Side-chain replacements in a nanobody designed against halobacterial serine O-acetyltransferase

The target was serine O-acetyltransferase from Halobacteria, possibly a single domain of it: MVLPKSTEIPHPIGIVIGHEAKVGANVRIQQHVTLGRPIPERSAGYPKVGDGVVIGTGSTVLGDVSVGEDARIGANSVVLNDVCPDTTVVGSPATEIDQSQ

The starting binder was a nanobody (VHH) of 121 residues: EVQLVESGGGVVQPGGSLRLSCAASGFTFSNKGMSWVRQAPGKGPEWVSYIRYDGSSTRYADSVKGRFTISRDNSKNTLYLQMNSLRPEDTALYYCAKPPYSRRNPARDLSSQGTLVTVSS

This is the structural model for those sequences.
């Protein structure tokens, strides 16, 4: 699996990206981020991260999940469902919060 | 195999309405957010609207806000676009798209024939 050259990884520690996950252009991935599939379901699809997404430290994106363009995933979040473009999600499971950026 | 089939296009007068449909197959439609994208003659593709996988949230390009409504019926694997108050600049080939998609390069994510909407004065 090859990440786009535009991918920003400020702290390349503890990052796990499943072989079949897809990462768009201009994505920023903080430390300790996992993009993978749920361990108990091998038939589940893989995360697809849209252009311009920012993924906060310690966050996990699992399964056939598409993260919309320019979305932001807050630190220590668990993303199990598609994320709308231009939104911020936080928590475990991650949910939308205020649209202030 | 993923298939997206658009329908409902046609010729309408300015101010008129059309409802577009997109039949989806080959993936779990109810788990995926969906978009409408359009391409006017001689122009690049333009993102139009997005709807969350469960229908609970929608987004629109500024050019269509207040006139277009995106919706979905997950029991029928179908995406809709209700277009009201149509203008000549809405003339375009309309496509539905499943994620991932890019508003910066929408053509990358198009895989269907589209449905033609012509708004003639």
């Amino acid at each position: 699996m090859v990440l786009p050259k535009s991918t920003e990884i400020p702290h390349p520690i503890g990052i796990v990206i499943g072989h079949e996950a897809k990462v768009g252009a201009n994505v920023r991935i903080q430390q300790h981020v996992t993009l993978g599939r749920p361990i108990p379901e091998r038939s589940a699809g893989y995360p697809k991260v849209g252009d311009g997404v920012v993924i906060g430290t310690g966050s996990t994106v699992l399964g056939d999940v598409s993260v919309g363009e320019d979305a932001r995933i807050g630190a220590n979040s668990v993303v199990l469902n598609d994320v709308c473009p231009d939104t911020t999600v936080v928590g475990s499971p991650a949910t939308e919060i205020d649209q202030s950026q | 195999e993923v298939q997206l089939v658009e329908s409902g296009g046609g010729v309408v007068q300015p101010g008129g309405s059309l409802r577009l449909s997109c039949a989806a197959s080959g993936f779990t439609f109810s788990n995926k957010g969906m978009s409408w994208v359009r391409q006017a003659p001689g122009k690049g593709p333009e993102w139009v609207s997005y709807i969350r996988y469960d229908g609970s949230s929608t987004r629109y390009a500024d050019s269509v806000k207040g006139r277009f409504t995106i919706s979905r019926d997950n029991s029928k694997n179908t995406l809709y676009l209700q277009m009201n108050s149509l203008r000549p600049e809405d003339t375009a080939l309309y496509y539905c798209a499943k994620p991932p998609y890019s508003r910066r390069n929408p053509a990358r994510d198009l895989s269907s024939q589209g449905t033609l909407v012509t708004v003639s004065s």

Residues were numbered sequentially along each chain, not by an antibody scheme. Nothing was measured in a laboratory; every structure and effect came from computational prediction.

The site lay on target loops rich in acidic residues. Binder Lys32 formed salt bridges with target Asp64 and Asp82, while binder Arg103 paired with target Glu69, Asp70 and Asp86. The binder's Tyr50 and Tyr53 rested against the target stretch from Asn81 to Pro85.

The first mutant, Y50R, replaced the tyrosine lying against target Cys84 and Pro85. Predicted affinity decreased relative to the starting design. The binder could not be placed reliably, perhaps because a flexible, charged arginine covered this uncharged patch less well than a ring.

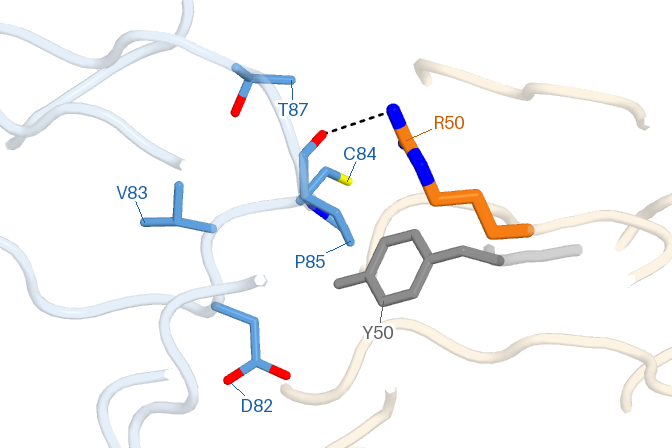
Y50R is shown with the old side chain in gray, the new one in orange, and target residues including Cys84 and Pro85 in blue. The close-ups each come from a single predicted structure, whose polar contacts are dashed; the text goes by what most predictions agree on, which may be fewer bonds.

In Y101F+N105D+A107G, only Tyr101 had reached the target, grazing Glu69. The combination was predicted to improve binding and became the running best. None of the new residues held a steady contact, but binder Arg52 gained a salt bridge to target Glu96, and binder Arg59 a hydrogen bond to the backbone of target Pro85. The benefit may therefore have been indirect, through the shape of the loop.

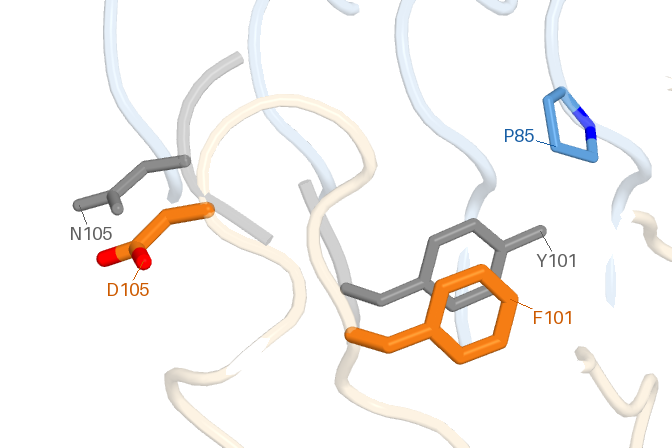
Y101F and N105D are shown with target Pro85.

R52K replaced the arginine that touched target Cys84 and paired with Glu96. Predicted affinity was essentially unchanged, and the replacement was not kept. Lysine made both contacts, and binder Arg104 gained a salt bridge to target Asp51. Either long, positive side chain apparently served at position 52.

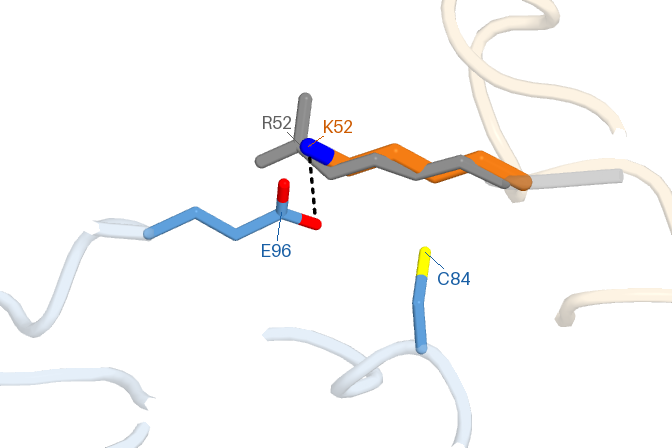
R52K is shown with target Cys84 and Glu96.

G33R+R59M+R103I altered Gly33, whose backbone bonded to target Asp82, Arg59, which bonded to target Pro85, and Arg103, the partner of the acidic cluster around target Glu69. Predicted affinity decreased sharply, and no dependable complex emerged. Lost salt bridges and crowding at position 33 were both plausible causes.

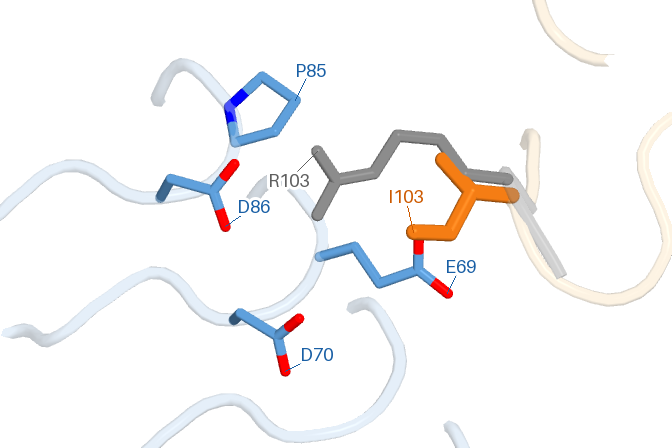
R103I is laid onto the earlier design's pose, beside target Glu69, Asp70 and Asp86.

R52S+Y53F+S102N changed the residues contacting target Cys84 and Glu96 (Arg52), Asn81 (Tyr53) and, faintly, Asp51 and Glu69 (Ser102). This mutant was predicted to impair binding. Ser52 made no stable contact, Phe53 still lay against Asn81, and Asn102 only brushed Glu69. Binder Ser57 gained a hydrogen bond to Glu96, while binder Pro100 lost its packing with target Lys48. Removing the Arg52 contacts may have contributed, though it was not tested alone.

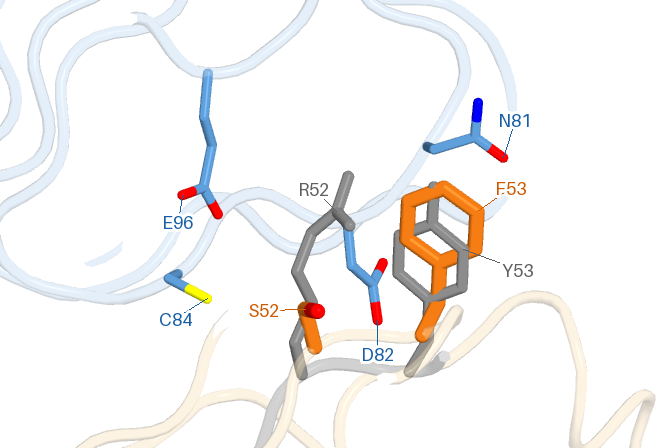
Y53F and R52S are shown with target Asn81, Asp82, Cys84 and Glu96.

R52S+R103A+G107A replaced the arginines facing target Glu96 and the acidic cluster, along with a glycine that had no steady partner. A large decrease in predicted affinity followed. The binder's position became uncertain, as might follow from removing two positive charges opposite an acidic surface.

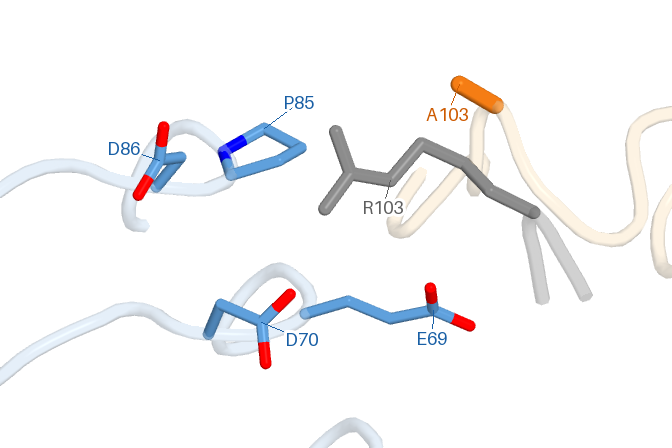
R103A is shown with target Glu69, Asp70, Pro85 and Asp86.

In K32R+G33H+R59Y, the old residues had engaged target Asp64, Ser66 and Asp82 (Lys32), Asp82 again (Gly33) and Pro85 (Arg59). The set was predicted to impair binding severely and gave no trustworthy arrangement. Position 32 stayed positive, so added bulk near Asp82 or loss of the bond to Pro85 may have been responsible.

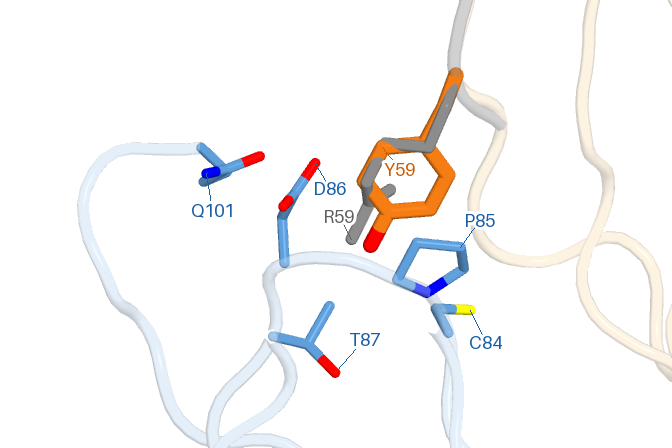
R59Y is laid onto the earlier design's pose, near target Cys84, Pro85 and Asp86.

R103A alone shortened the residue that lay against target Glu69, shared a backbone hydrogen bond with it, and formed salt bridges with Glu69, Asp70 and Asp86. Predicted affinity decreased greatly, and the binder had no well-defined placement. This single replacement suggested that Arg103 was an anchor, since alanine offered neither the reach nor the charge to engage those carboxylates.

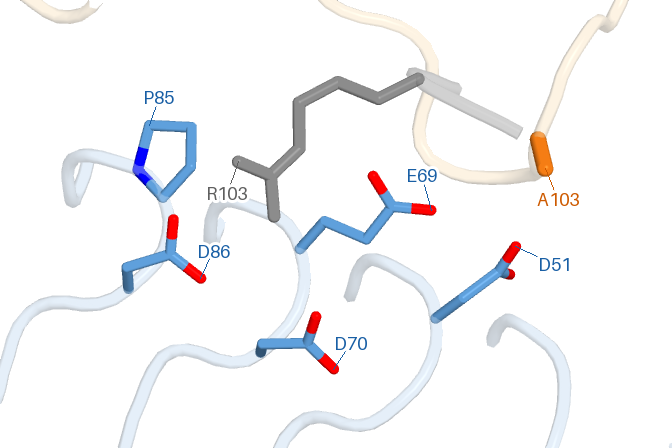
R103A is laid onto the earlier design's pose, facing target Glu69, Asp70 and Asp86.

Y53S exchanged the ring resting on target Asn81 for a small polar side chain. It was predicted to impair binding greatly, leaving the new contacts unresolved. Serine also carries a hydroxyl, so the missing feature was probably the ring's length and flat surface.

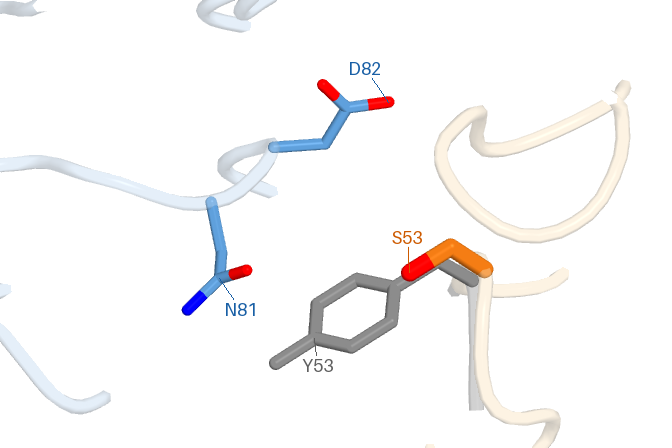
Y53S is shown with target Asn81 and Asp82.

D105N restored the starting residue at a position without a steady target contact. Predicted binding stayed about the same, and Asp105 was retained. Asn105 likewise found no partner, although binder Arg104 now leaned on target Glu69. The earlier gain thus probably owed more to Y101F, A107G or both.

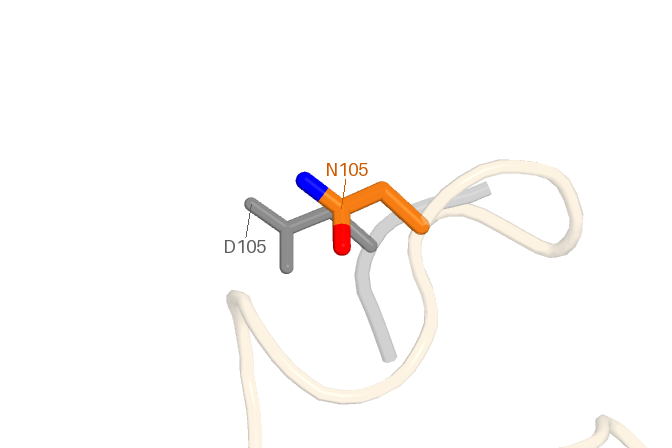
D105N is shown, with no target residue close enough to be drawn.

S102K replaced a serine in light contact with target Asp51 and Glu69. Predicted affinity decreased steeply, and the complex could not be modelled with confidence. Although lysine complemented the nearby acids in charge, it may have been too long for the space.

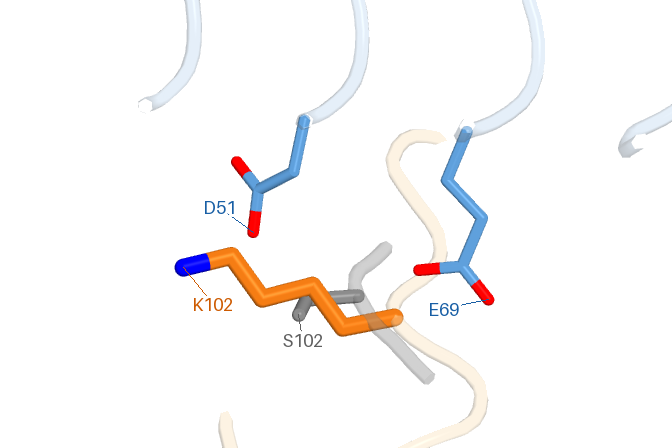
S102K is shown with target Asp51 and Glu69.

K32N+R59L+R103K changed the partners of target Asp64 and Asp82, of Pro85, and of the acidic cluster, respectively. The mutant was predicted to impair binding heavily, and no reliable contacts could be read. Asparagine cannot form lysine's salt bridges, nor can a leucine side chain donate a hydrogen bond, so several losses may have added up.

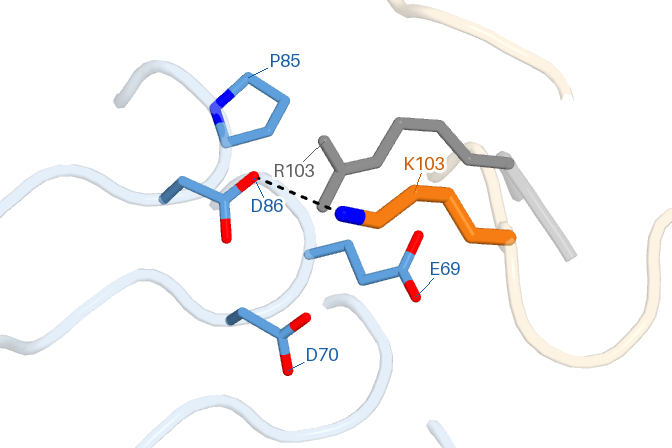
R103K is shown with target Glu69, Asp70, Pro85 and Asp86.

R52W put tryptophan where arginine had met target Cys84 and Glu96. The result was a large decrease in predicted affinity, with no settled binding geometry. Given that lysine had been tolerated, the position appeared to favor a slender positive side chain over a broad neutral one.

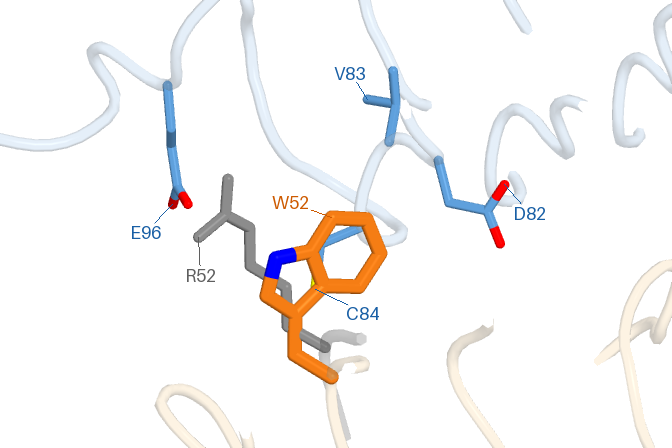
R52W is shown with target Asp82, Val83, Cys84 and Glu96.

Y50F+Y53F+R103K altered the tyrosines lying on target Cys84, Pro85 and Asn81, and the arginine at the acidic cluster. Predicted affinity decreased. Both phenylalanines preserved the packing, and Lys103 still touched Glu69 but kept a salt bridge only to Asp86. Binder Arg52 lost its contacts with target Cys84 and Glu96, and binder Lys32 its packing with target Asp82, while binder Ser57 gained a hydrogen bond to Glu96. Lysine probably spanned the cluster less well than arginine's broad guanidinium group, though the missing hydroxyls could also have mattered.

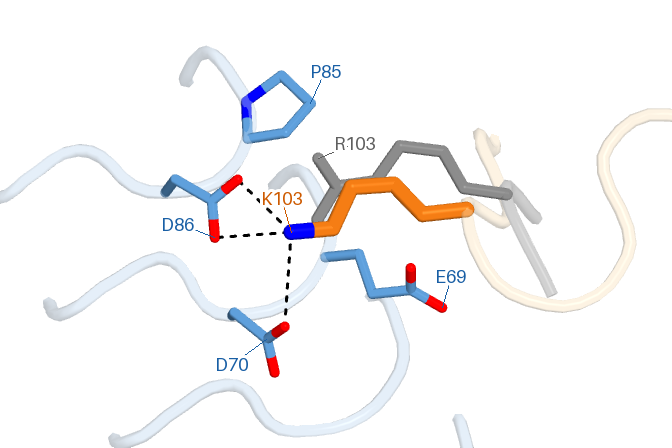
R103K is shown beside target Glu69, Asp70 and Asp86.

K32H+P99N+R104A replaced the lysine paired with target Asp64 and Asp82, a proline against target Ser66, and an arginine skimming target Asn26, Asp51 and Glu69. Together they were predicted to impair binding severely. No convincing placement remained, possibly because a shorter, mostly neutral histidine could not stand in for lysine, but the three effects could not be separated.

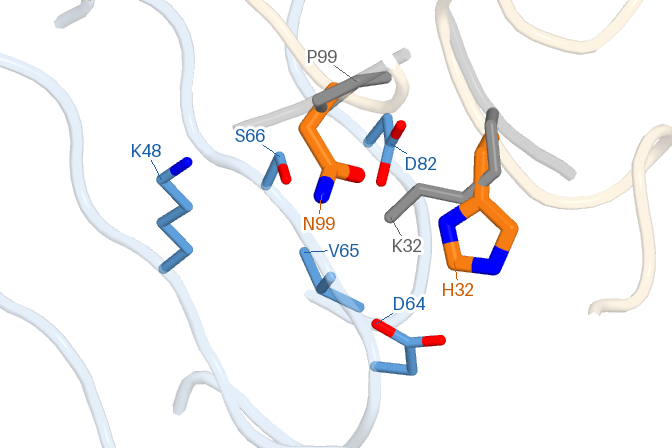
K32H and P99N are shown with target Lys48, Asp64, Ser66 and Asp82.

P100L replaced the proline that sat against target Lys48. Predicted affinity increased greatly, and this mutant became the running best. Leu100 itself only grazed Lys48. However, binder Pro99 gained a backbone hydrogen bond to that lysine, binder Phe101 settled against target Lys22, and binder Lys32 added packing with target Asp64, while Arg103 gave up its salt bridge to target Asp70. Releasing proline's constraint on the backbone probably let the neighboring residues fit more closely.

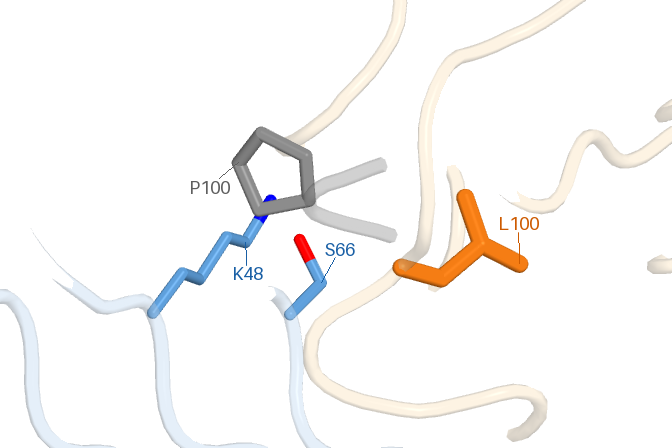
P100L is shown with target Lys48 and Ser66.

On that background, N31Y+K32N+K98N changed Lys32, which engaged target Asp64, Ser66 and Asp82, and two residues in marginal contact with Asp82 (Asn31) and Asp64 (Lys98). Predicted affinity decreased sharply, and the binder's orientation was unclear. Loss of the Lys32 salt bridges was a likely contributor, although no mutant isolated it.

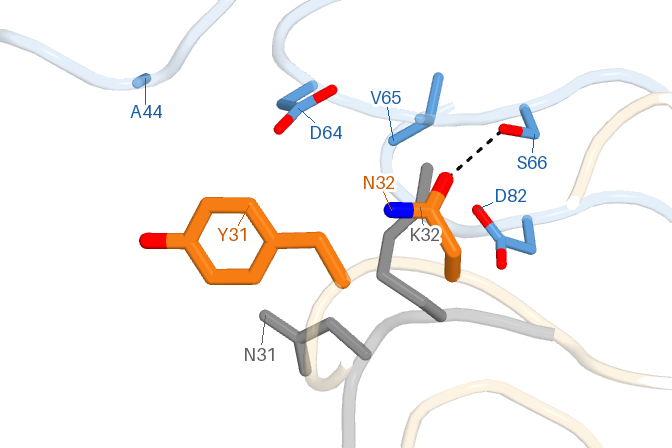
K32N and N31Y are shown with target Asp64, Ser66 and Asp82.

Y53L placed a branched aliphatic side chain where tyrosine had met target Asn81. It was predicted to impair binding greatly. Leu53 still touched Asn81, binder Arg103 gained packing with target Glu69, and binder Lys32 lost packing with target Asp64. These small shifts did not explain so large an effect, but together with Y53S the result suggested a preference for an aromatic ring.

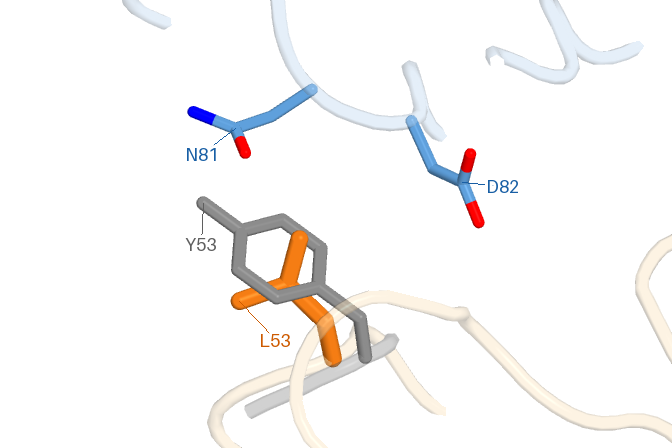
Y53L is shown with target Asn81 and Asp82.

R52K+L100G+G107A replaced the arginine at target Cys84 and Glu96, the leucine grazing target Lys48, and a glycine without steady contacts. The combination was predicted to impair binding. Each new residue matched its predecessor's contacts, while binder Phe101 traded target Val49 for Val23. Because R52K had earlier been neutral, altered loop shape from L100G, G107A or both seemed the likelier cause.

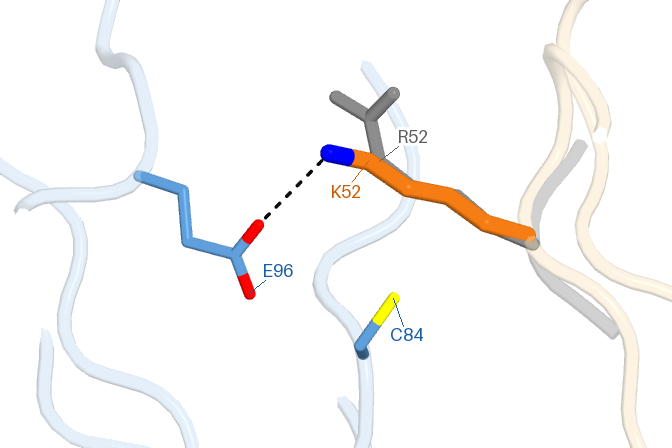
R52K is shown beside target Cys84 and Glu96.

The best design overall carried P100L+Y101F+N105D+A107G, with a confidently modelled interface and far higher predicted affinity than the start: EVQLVESGGGVVQPGGSLRLSCAASGFTFSNKGMSWVRQAPGKGPEWVSYIRYDGSSTRYADSVKGRFTISRDNSKNTLYLQMNSLRPEDTALYYCAKPLFSRRDPGRDLSSQGTLVTVSS

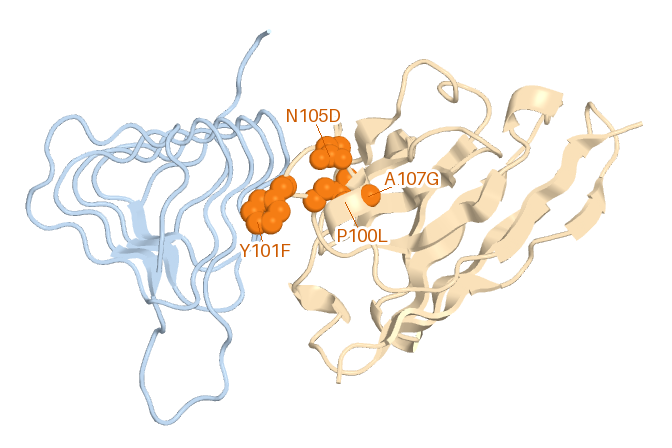
The whole final complex is shown with the target in pale blue, the binder in pale orange, and side chains that differ from the start as orange spheres.

For this target, the predictions favored precisely placed positive charges on the binder: Arg103 at target Glu69 and Asp86, arginine or lysine at position 52 opposite target Glu96, and Lys32 at target Asp64 and Asp82. They also favored aromatic rings, with Tyr50 on target Cys84 and Pro85 and Tyr53 on target Asn81. Binder Gly33 and Arg59 supplied hydrogen bonds, although they, like Lys32, were replaced only in combinations.

In the binder's long loop, the predictions preferred leucine to proline at position 100. In that setting Pro99 bonded to target Lys48, Phe101 lay against target Lys22, Gly24, Lys48 and Val49, and the small Ser102 fitted beside target Asp51 and Glu69. The changes to avoid were removing the anchoring charges, replacing either tyrosine with a non-aromatic residue, introducing tryptophan at position 52, and adding a long positive side chain at position 102 merely because the surface was acidic.